Mutating a nanobody against an anti-sigma factor antagonist

The target is an anti-sigma factor antagonist from Phytohabitans, possibly a single domain of it: MTRLTTTVRIGQRYVRLSLAGEIDLSSVDVLLRGQGEALAGAATRRLHGVVVDLDRVTFLDSTGIGVLVGGFREASAAGLTYRLENPHGAVARVLDVSGVLPTLAPPRRAA

The starting nanobody, numbered sequentially along its chain, is: DVQLQASGGGSVQAGGSLRLSCVASQNSFRPYFMGWYRQVPGSQRERVALIFADLPLYAGSVEGRFTISRDNAKNSIYLQMNNLKPEDSAVYYCRAFYSRDYWGQGTQVTVSS

Backbone model:
Amino acid sequence: MTRLTTTVRIGQRYVRLSLAGEIDLSSVDVLLRGQGEALAGAATRRLHGVVVDLDRVTFLDSTGIGVLVGGFREASAAGLTYRLENPHGAVARVLDVSGVLPTLAPPRRAA
Amino acid sequence: DVQLQASGGGSVQAGGSLRLSCVASQNSFRPYFMGWYRQVPGSQRERVALIFADLPLYAGSVEGRFTISRDNAKNSIYLQMNNLKPEDSAVYYCRAFYSRDYWGQGTQVTVSS
């Protein structure tokens, strides 16, 4: 069963969008709705941005990567940060070979 | 209150073309994404095409035949449908999402063989 769920949590500085399941063309509507809710939540509360938590994501294809890149662009246009966290296994590999990690998951800098 | 007005449906022969239009009633409305969905009796609505941050996404069954486009100044989207097939016959609904979903009334597309 191809299924994606989203959970939005409001933190002190960031909205955390937690994703669970498979991200592909069949689930992109769910991802888009979750991103939209997270970005709106961050903007209305004047938070720094959105963290997209991939810890429970088991599949990600090029369609999904395109939507994540689009989320980054929309966040940037609103003056919000947007970063990915916790990719694993094949998902981490797909993100790495696609070349988006320097933009979407830059190395954290020590304060 | 935002209303979506869809138009451009009709009847065509297989292989023909149609262009659907959808316009939001308020120019200040800035949806996060917009798209076209279709429904045949007895089935759930299915995504045909949507556009998000200038990224078009298509159902596999229409890829290469349909083109979605967006005019941000007019808060409108269009669907150019080429090489239409009988299985494309459906009611086509416009969708827009900002804090919640907005749906148009639908426009009938009928493709005869």
């Amino acid at each position: 069963m191809t299924r994606l769920t989203t959970t939005v949590r409001i933190g002190q500085r960031y909205v955390r969008l937690s994703l669970a399941g498979e991200i592909d063309l069949s689930s992109v509507d769910v991802l888009l709705r979750g991103q939209g809710e997270a970005l709106a939540g961050a903007a209305t509360r004047r938070l720094h941005g959105v963290v997209v938590d991939l810890d429970r994501v088991t599949f990600l294809d090029s369609t999904g990567i395109g939507v994540l890149v689009g989320g980054f662009r929309e966040a940037s246009a609103a003056g919000l940060t947007y970063r990915l966290e916790n990719p694993h296994g094949a998902v981490a590999r797909v993100l790495d070979v696609s070349g988006v990690l320097p933009t979407l998951a830059p190395p954290r800098r020590a304060a | 209150d935002v209303q979506l007005q869809a138009s451009g449906g009709g009847s065509v022969q297989a292989g023909g073309s149609l262009r659907l239009s959808c316009v939001a009633s308020q120019n200040s409305f800035r949806p996060y994404f917009m798209g076209w969905y279709r429904q045949v009796p007895g089935s759930q609505r299915e995504r045909v095409a949507l556009i998000f941050a200038d990224l078009p996404l298509y159902a596999g069954s229409v890829e290469g035949r349909f083109t979605i486009s967006r005019d941000n100044a007019k808060n409108s989207i269009y669907l150019q449908m080429n090489n239409l097939k009988p299985e494309d016959s459906a009611v086509y609904y416009c969708r827009a999402f900002y804090s919640r979903d907005y749906w148009g009334q639908g426009t009938q597309v009928t493709v005869s063989s």

All structures and binding effects described here are computed, and none is measured.

The first design changes the nanobody from L to R at position 50, in CDR2, and from R to Y at position 95, in CDR3. L50 packs against target L32, while R95 forms a salt bridge with target D29 and lies near the like-charged target R33. Together the mutations are predicted to impair binding severely, so the starting sequence remains the parent. No reliable complex emerges. A charge beside hydrophobic L32 is a plausible cause, but this design cannot separate the two changes.

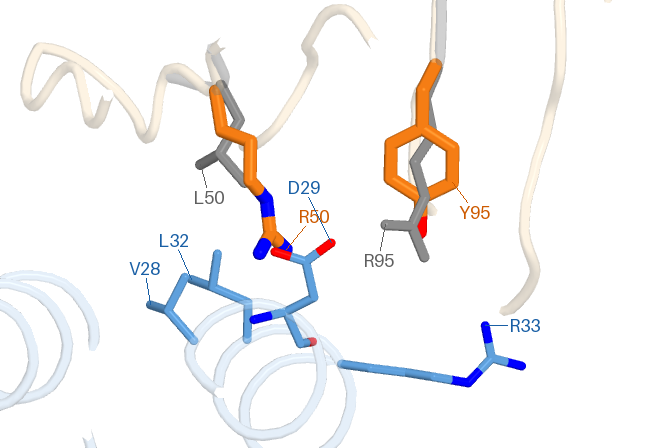
L to R at 50 and R to Y at 95, overlaid on the parent's pose near target V28, D29, L32 and R33, with old side chains gray, new ones orange and target residues blue. Here and below, any dashes link polar atoms that lie close in one sampled model; a bond that most other predictions lack is treated as absent in the text.

Next comes D to S at position 101, where the CDR3 aspartate forms a salt bridge with target R33. This design scores far below the parent sequence and is dropped. Its placement on the target is uncertain. Serine cannot balance the arginine's charge, which may matter, although the aspartate could also support the shape of CDR3.

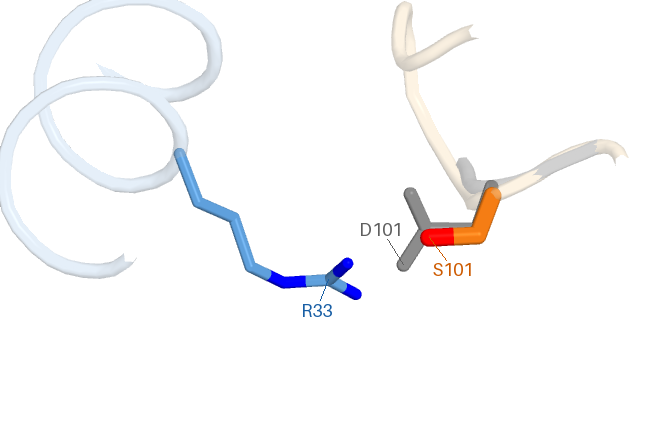
D to S at 101, overlaid on the parent's pose near target R33.

In CDR1, Y32 lies against target L32, Q35, G36, L39 and E74, and hydrogen bonds to Q35. Mutating Y to N at position 32 is predicted to diminish binding sharply and is not kept. The nanobody finds no dependable docking position. Asparagine can make hydrogen bonds, but probably lacks the reach and flat surface to cover this helical patch.

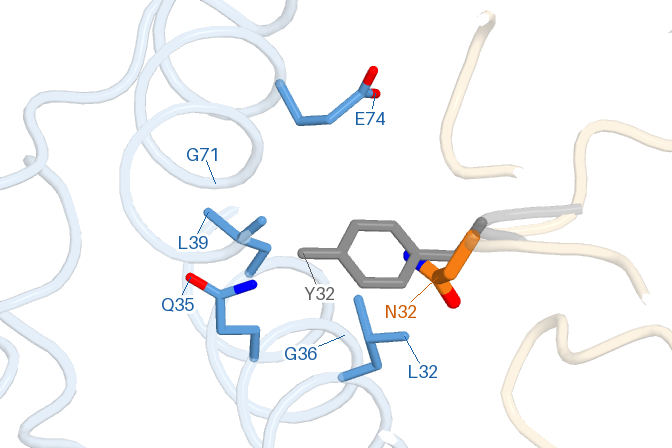
Y to N at 32, overlaid on the parent's pose near target L32, Q35, G36, L39 and E74.

The neighboring nanobody residue, F33, also packs against target L32. With F to T at position 33, the design scores far below the parent sequence, which stays in place. The complex is too uncertain to read contacts from, but a small, partly polar threonine presumably covers the leucine less well than a ring.

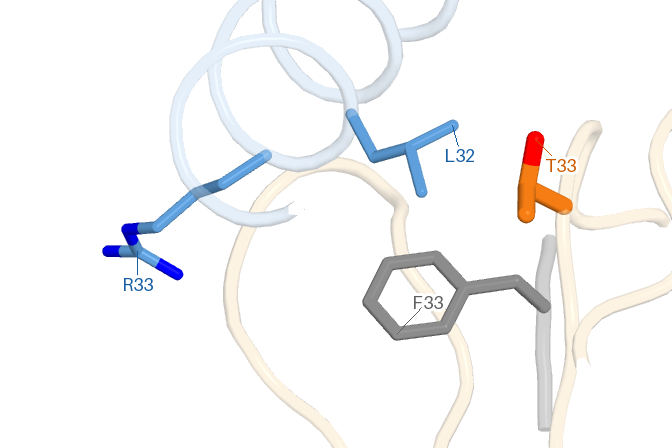
F to T at 33, with target L32 and R33.

The next mutation is S to R at position 28, a CDR1 site with no consistent target contact. It is predicted to improve binding, and this design becomes the parent sequence. The arginine makes no consistent contact either. Elsewhere, nanobody F97 gains packing against target G36, while nanobody L55 loses it with target V67. These shifts do not clearly explain the gain.

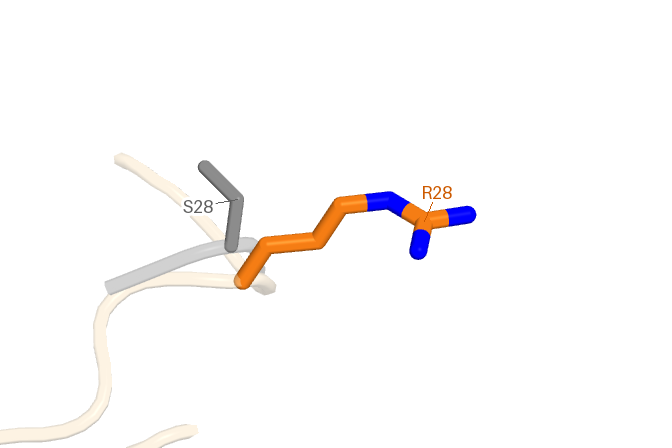
S to R at 28, with no target residue near enough to draw.

In CDR2, L57 rests against target V28. Changing L to Y at position 57 is predicted to boost binding, and the mutation is carried forward. The tyrosine keeps V28 and also reaches target L25, T63 and V67, although nanobody A53 and L55 lose their packing with target E74 and G66, respectively. The larger ring probably spans a mostly hydrophobic patch that leucine only partly covers.

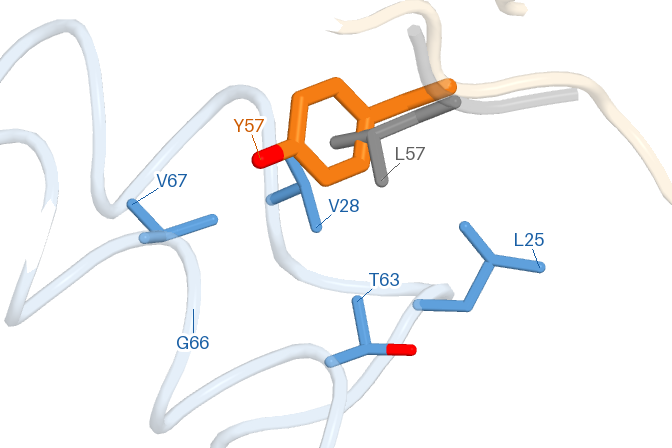
L to Y at 57, with target L25, V28, T63, G66 and V67.

Another design combines F to R at position 29 with A to L at position 53. In the nanobody, F29 of CDR1 has no lasting target contact, and A53 of CDR2 only grazes target E74. The pair scores above the parent sequence, and both mutations are kept. Nanobody R29 still makes no lasting contact, while L53 packs against target G70 and E74. The added packing could help, but this comparison cannot credit either mutation alone.

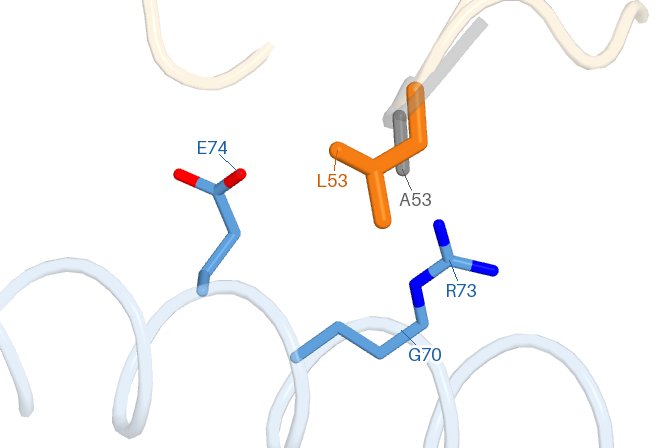
A to L at 53, with target G70, R73 and E74.

Nanobody F52, in CDR2, sits against target L32, V67, G70 and E74. Adding a hydroxyl, through F to Y at position 52, is predicted to impair binding, so phenylalanine stays. The tyrosine hydrogen bonds to the backbone of target G70 and G71, and nanobody R95 regains a salt bridge with target D29 that the parent lacks. However, the ring loses its packing with E74, and nanobody Y57 loses target V67. Accommodating the hydroxyl may cost more in fit than the new bonds repay.

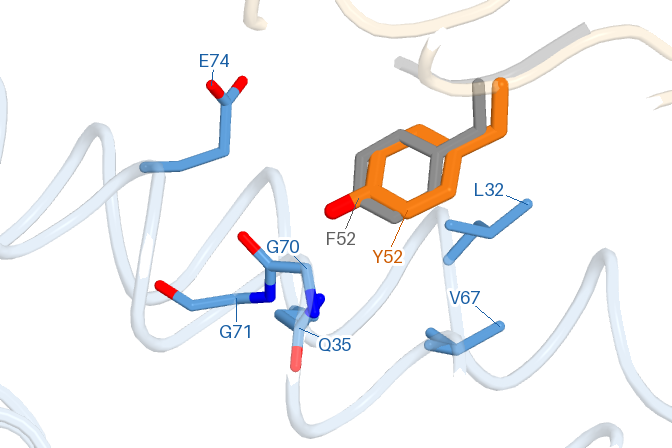
F to Y at 52, with target L32, V67, G70, G71 and E74.

The following design pairs F to S at position 33 with R to K at position 95. Nanobody F33 contacts target L32, and R95 sits near the positive target R33. Predicted binding diminishes greatly, and neither mutation is kept. No trustworthy arrangement of the chains emerges. Since lysine preserves the charge and threonine at 33 already fares badly, losing the ring is the likelier cause, though it is not isolated here.

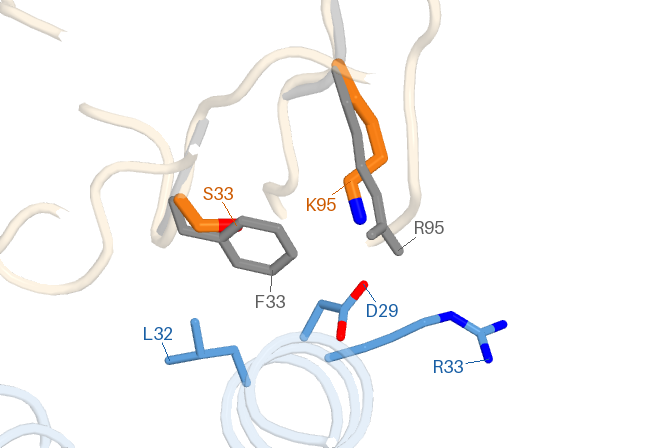
F to S at 33 and R to K at 95, overlaid on the parent's pose near target D29, L32 and R33.

Now consider Y to L at position 32, replacing the ring that covers target L32, Q35, G36, L39 and E74 and hydrogen bonds to Q35. The design scores far below the parent sequence and is set aside. Leucine retains only E74, and new packing between nanobody L50 and target V28 does not compensate. Hydrophobicity alone seems insufficient here.

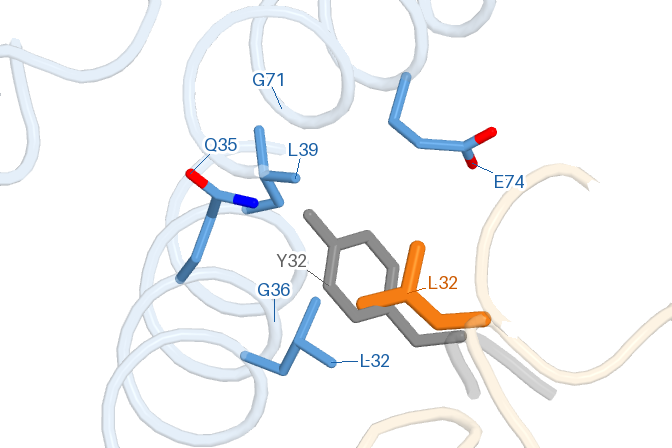
Y to L at 32, with target L32, Q35, G36, L39 and E74.

In the current parent, nanobody L50 packs against target D29 and L32. The mutation L to F at position 50 is predicted to impair binding heavily and is discarded. The modelled docking is unreliable, so the cause is uncertain, but a rigid ring may be too bulky for this space.

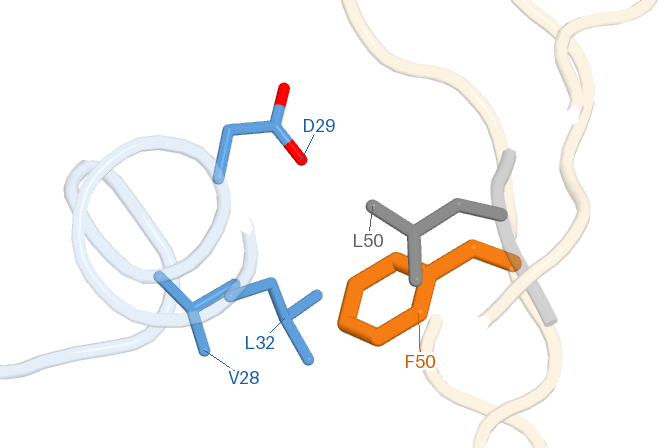
L to F at 50, with target V28, D29 and L32.

At position 53, the nanobody's leucine lies against target G70 and E74. With L to I at this position, the design scores about level with the parent sequence, which is retained. Isoleucine touches the same residues, suggesting that side-chain branching matters little here.

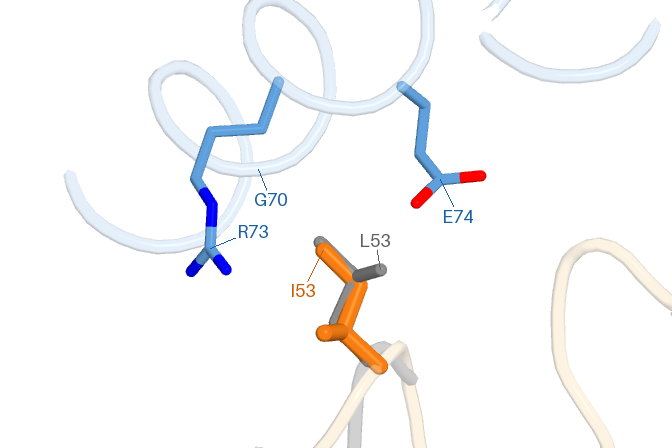
L to I at 53, with target G70, R73 and E74.

The mutation R to M at position 95 removes the nanobody's positive charge near target R33. Predicted binding is essentially unchanged, and the parent stands. Methionine only brushes R33, which now packs against nanobody F33 and D101 and hydrogen bonds to framework Y37. Meanwhile, nanobody L50 loses target L32. Any relief of charge repulsion may be offset by that loss.

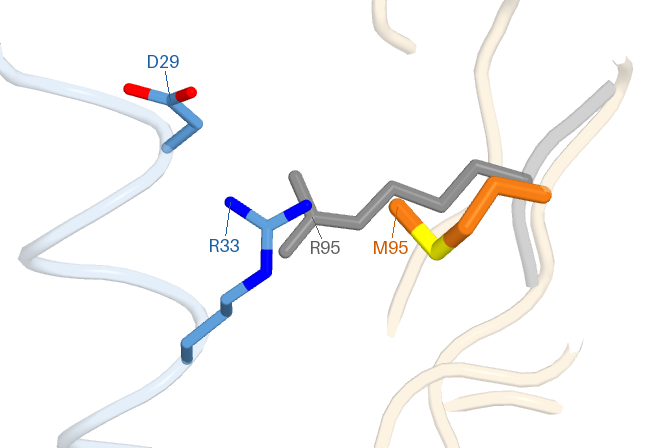
R to M at 95, with target D29 and R33.

Nanobody Y57 covers target L25, V28, T63 and V67. Removing its hydroxyl, through Y to F at position 57, gives a design that scores on a par with the parent sequence, so tyrosine stays. Phenylalanine keeps all these contacts, which suggests that the ring is what counts. Nanobody L55 regains target G66, and the salt bridge from nanobody D101 to target R33 disappears without an evident net cost.

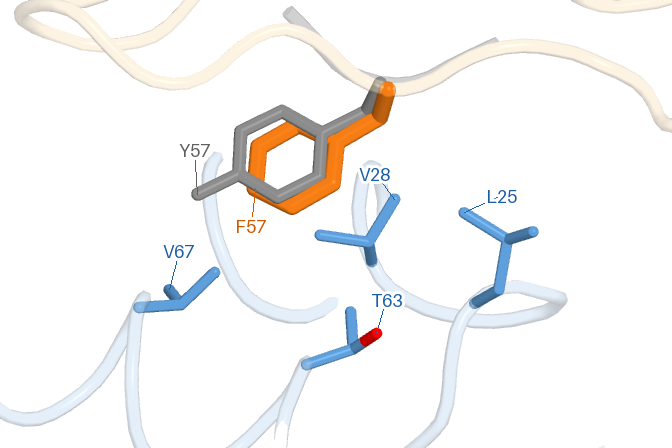
Y to F at 57, with target L25, V28, T63 and V67.

Another mutation is Y to T at position 32, again replacing the ring that spans target L32, Q35, G36, L39 and E74. It is predicted to diminish binding strongly and is not adopted. Threonine scarcely reaches E74, and nanobody Y37 loses its hydrogen bond to target D29. Like asparagine and leucine, threonine appears too small to fill the site.

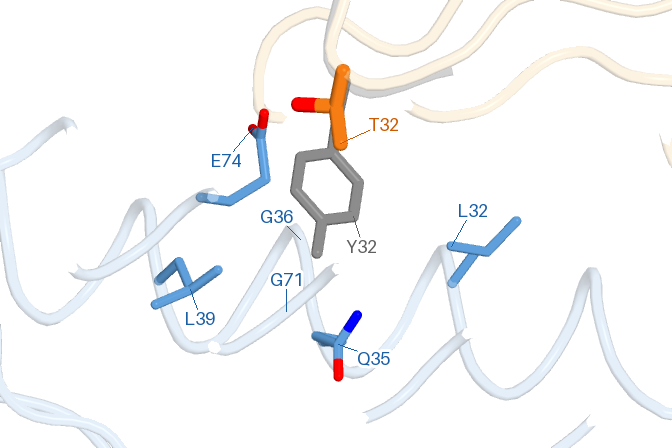
Y to T at 32, with target L32, Q35, G36, L39 and E74.

The next design combines R to G at position 29 with L to A at position 53. Nanobody R29 has no regular target partner, while L53 packs against target G70 and E74. The result scores about the same as the parent sequence, which is kept. Glycine makes no regular contact, alanine only skims G70 and E74, and nanobody L50 picks up target V28. The earlier gain at these positions may therefore owe more to removing nanobody F29 than to adding leucine, though the contacts do not show why.

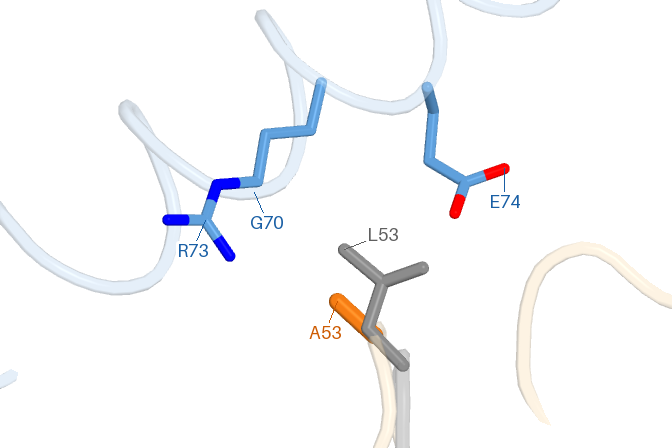
L to A at 53, with target G70, R73 and E74.

Now R to Y at position 95 is made alone, replacing the arginine near target R33. It is predicted to leave binding much as it is, and is not carried forward. Tyrosine hardly contacts R33, which gains packing with nanobody F33 and a hydrogen bond to Y37 but loses its salt bridge to D101. Nanobody L50 also loses target L32. This tolerance points to arginine at 50 as the main problem in the first design, although the parent has since changed.

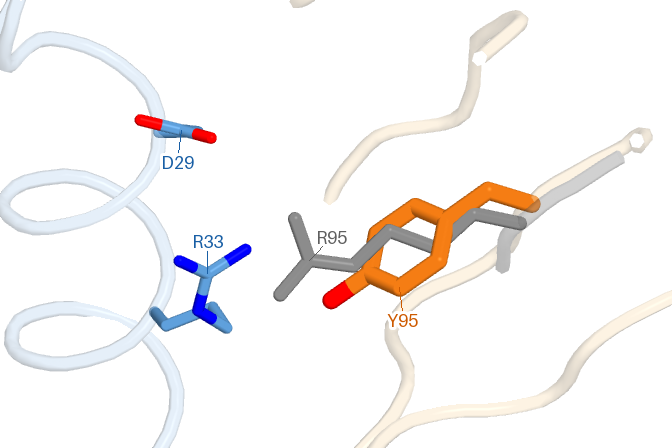
R to Y at 95, with target D29 and R33.

With L to Y at position 50, the nanobody replaces the leucine lying against target D29 and L32. This design scores far below the parent sequence and is dropped. It yields no convincing complex. Arginine, phenylalanine and tyrosine are all larger than leucine, so limited room is a plausible shared explanation.

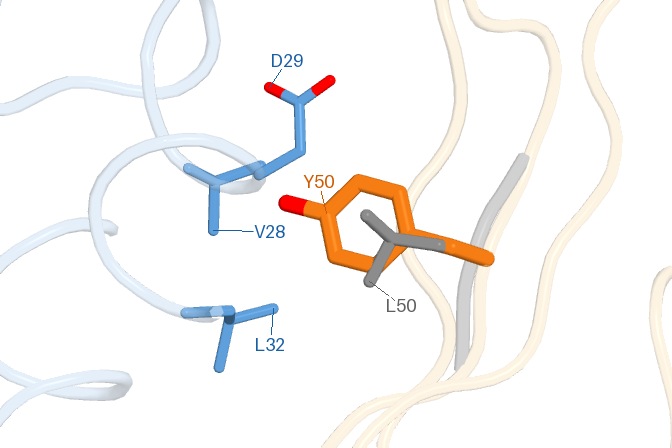
L to Y at 50, overlaid on the parent's pose near target V28, D29 and L32.

The mutation L to S at position 53 puts a small polar group where leucine packs against target G70 and E74. Predicted binding holds about steady, and the parent is unchanged. Serine hydrogen bonds to target R73 and E74, while target D29 regains its salt bridge with nanobody R95 and loses packing with L50. Polar contacts seem able to stand in for packing here.

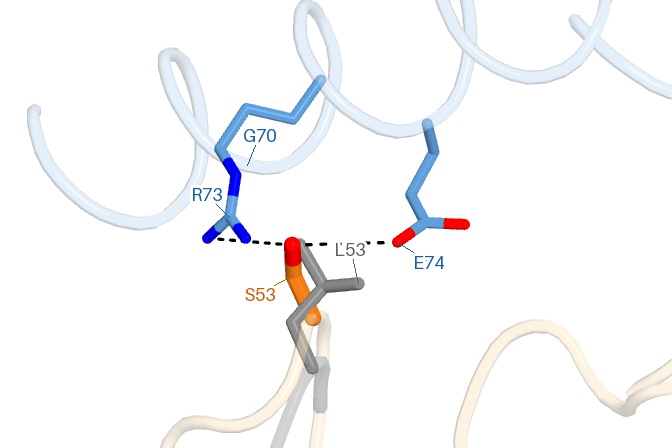
L to S at 53, with target G70, R73 and E74.

The best design overall carries S to R at position 28, F to R at 29, A to L at 53 and L to Y at 57. It scores far above the starting nanobody, and its interface is predicted with confidence.

Its sequence is: DVQLQASGGGSVQAGGSLRLSCVASQNRRRPYFMGWYRQVPGSQRERVALIFLDLPYYAGSVEGRFTISRDNAKNSIYLQMNNLKPEDSAVYYCRAFYSRDYWGQGTQVTVSS

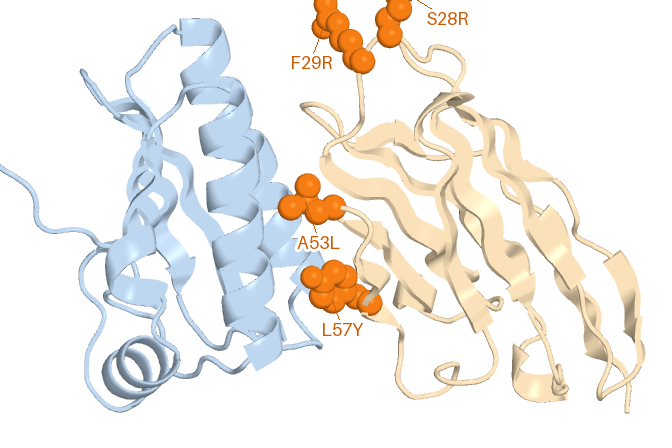
The final complex, with the target pale blue, the nanobody pale orange and side chains that differ from the start as orange spheres.

For this target, the predictions favor a closely fitted hydrophobic surface around its helical L32. The nanobody supplies this with tyrosine at 32, phenylalanine at 33 and 52, and leucine at 50. They also favor an aromatic ring at 57, either tyrosine or phenylalanine, over target L25, V28, T63 and V67.

Around that core, nanobody Y37 and R47 make polar contacts with target D29, and F97 packs against target R33, G36 and E37, though these positions are untested. Aspartate at nanobody 101 is favored over serine, even if its salt bridge to target R33 is not always present. Arginines at nanobody 28 and 29 accompany predicted gains without steady contacts, while positions 53 and 95 tolerate varied side chains. The changes to avoid, according to the predictions, are smaller residues at 32 or 33, larger ones at 50, and a hydroxyl on the ring at 52.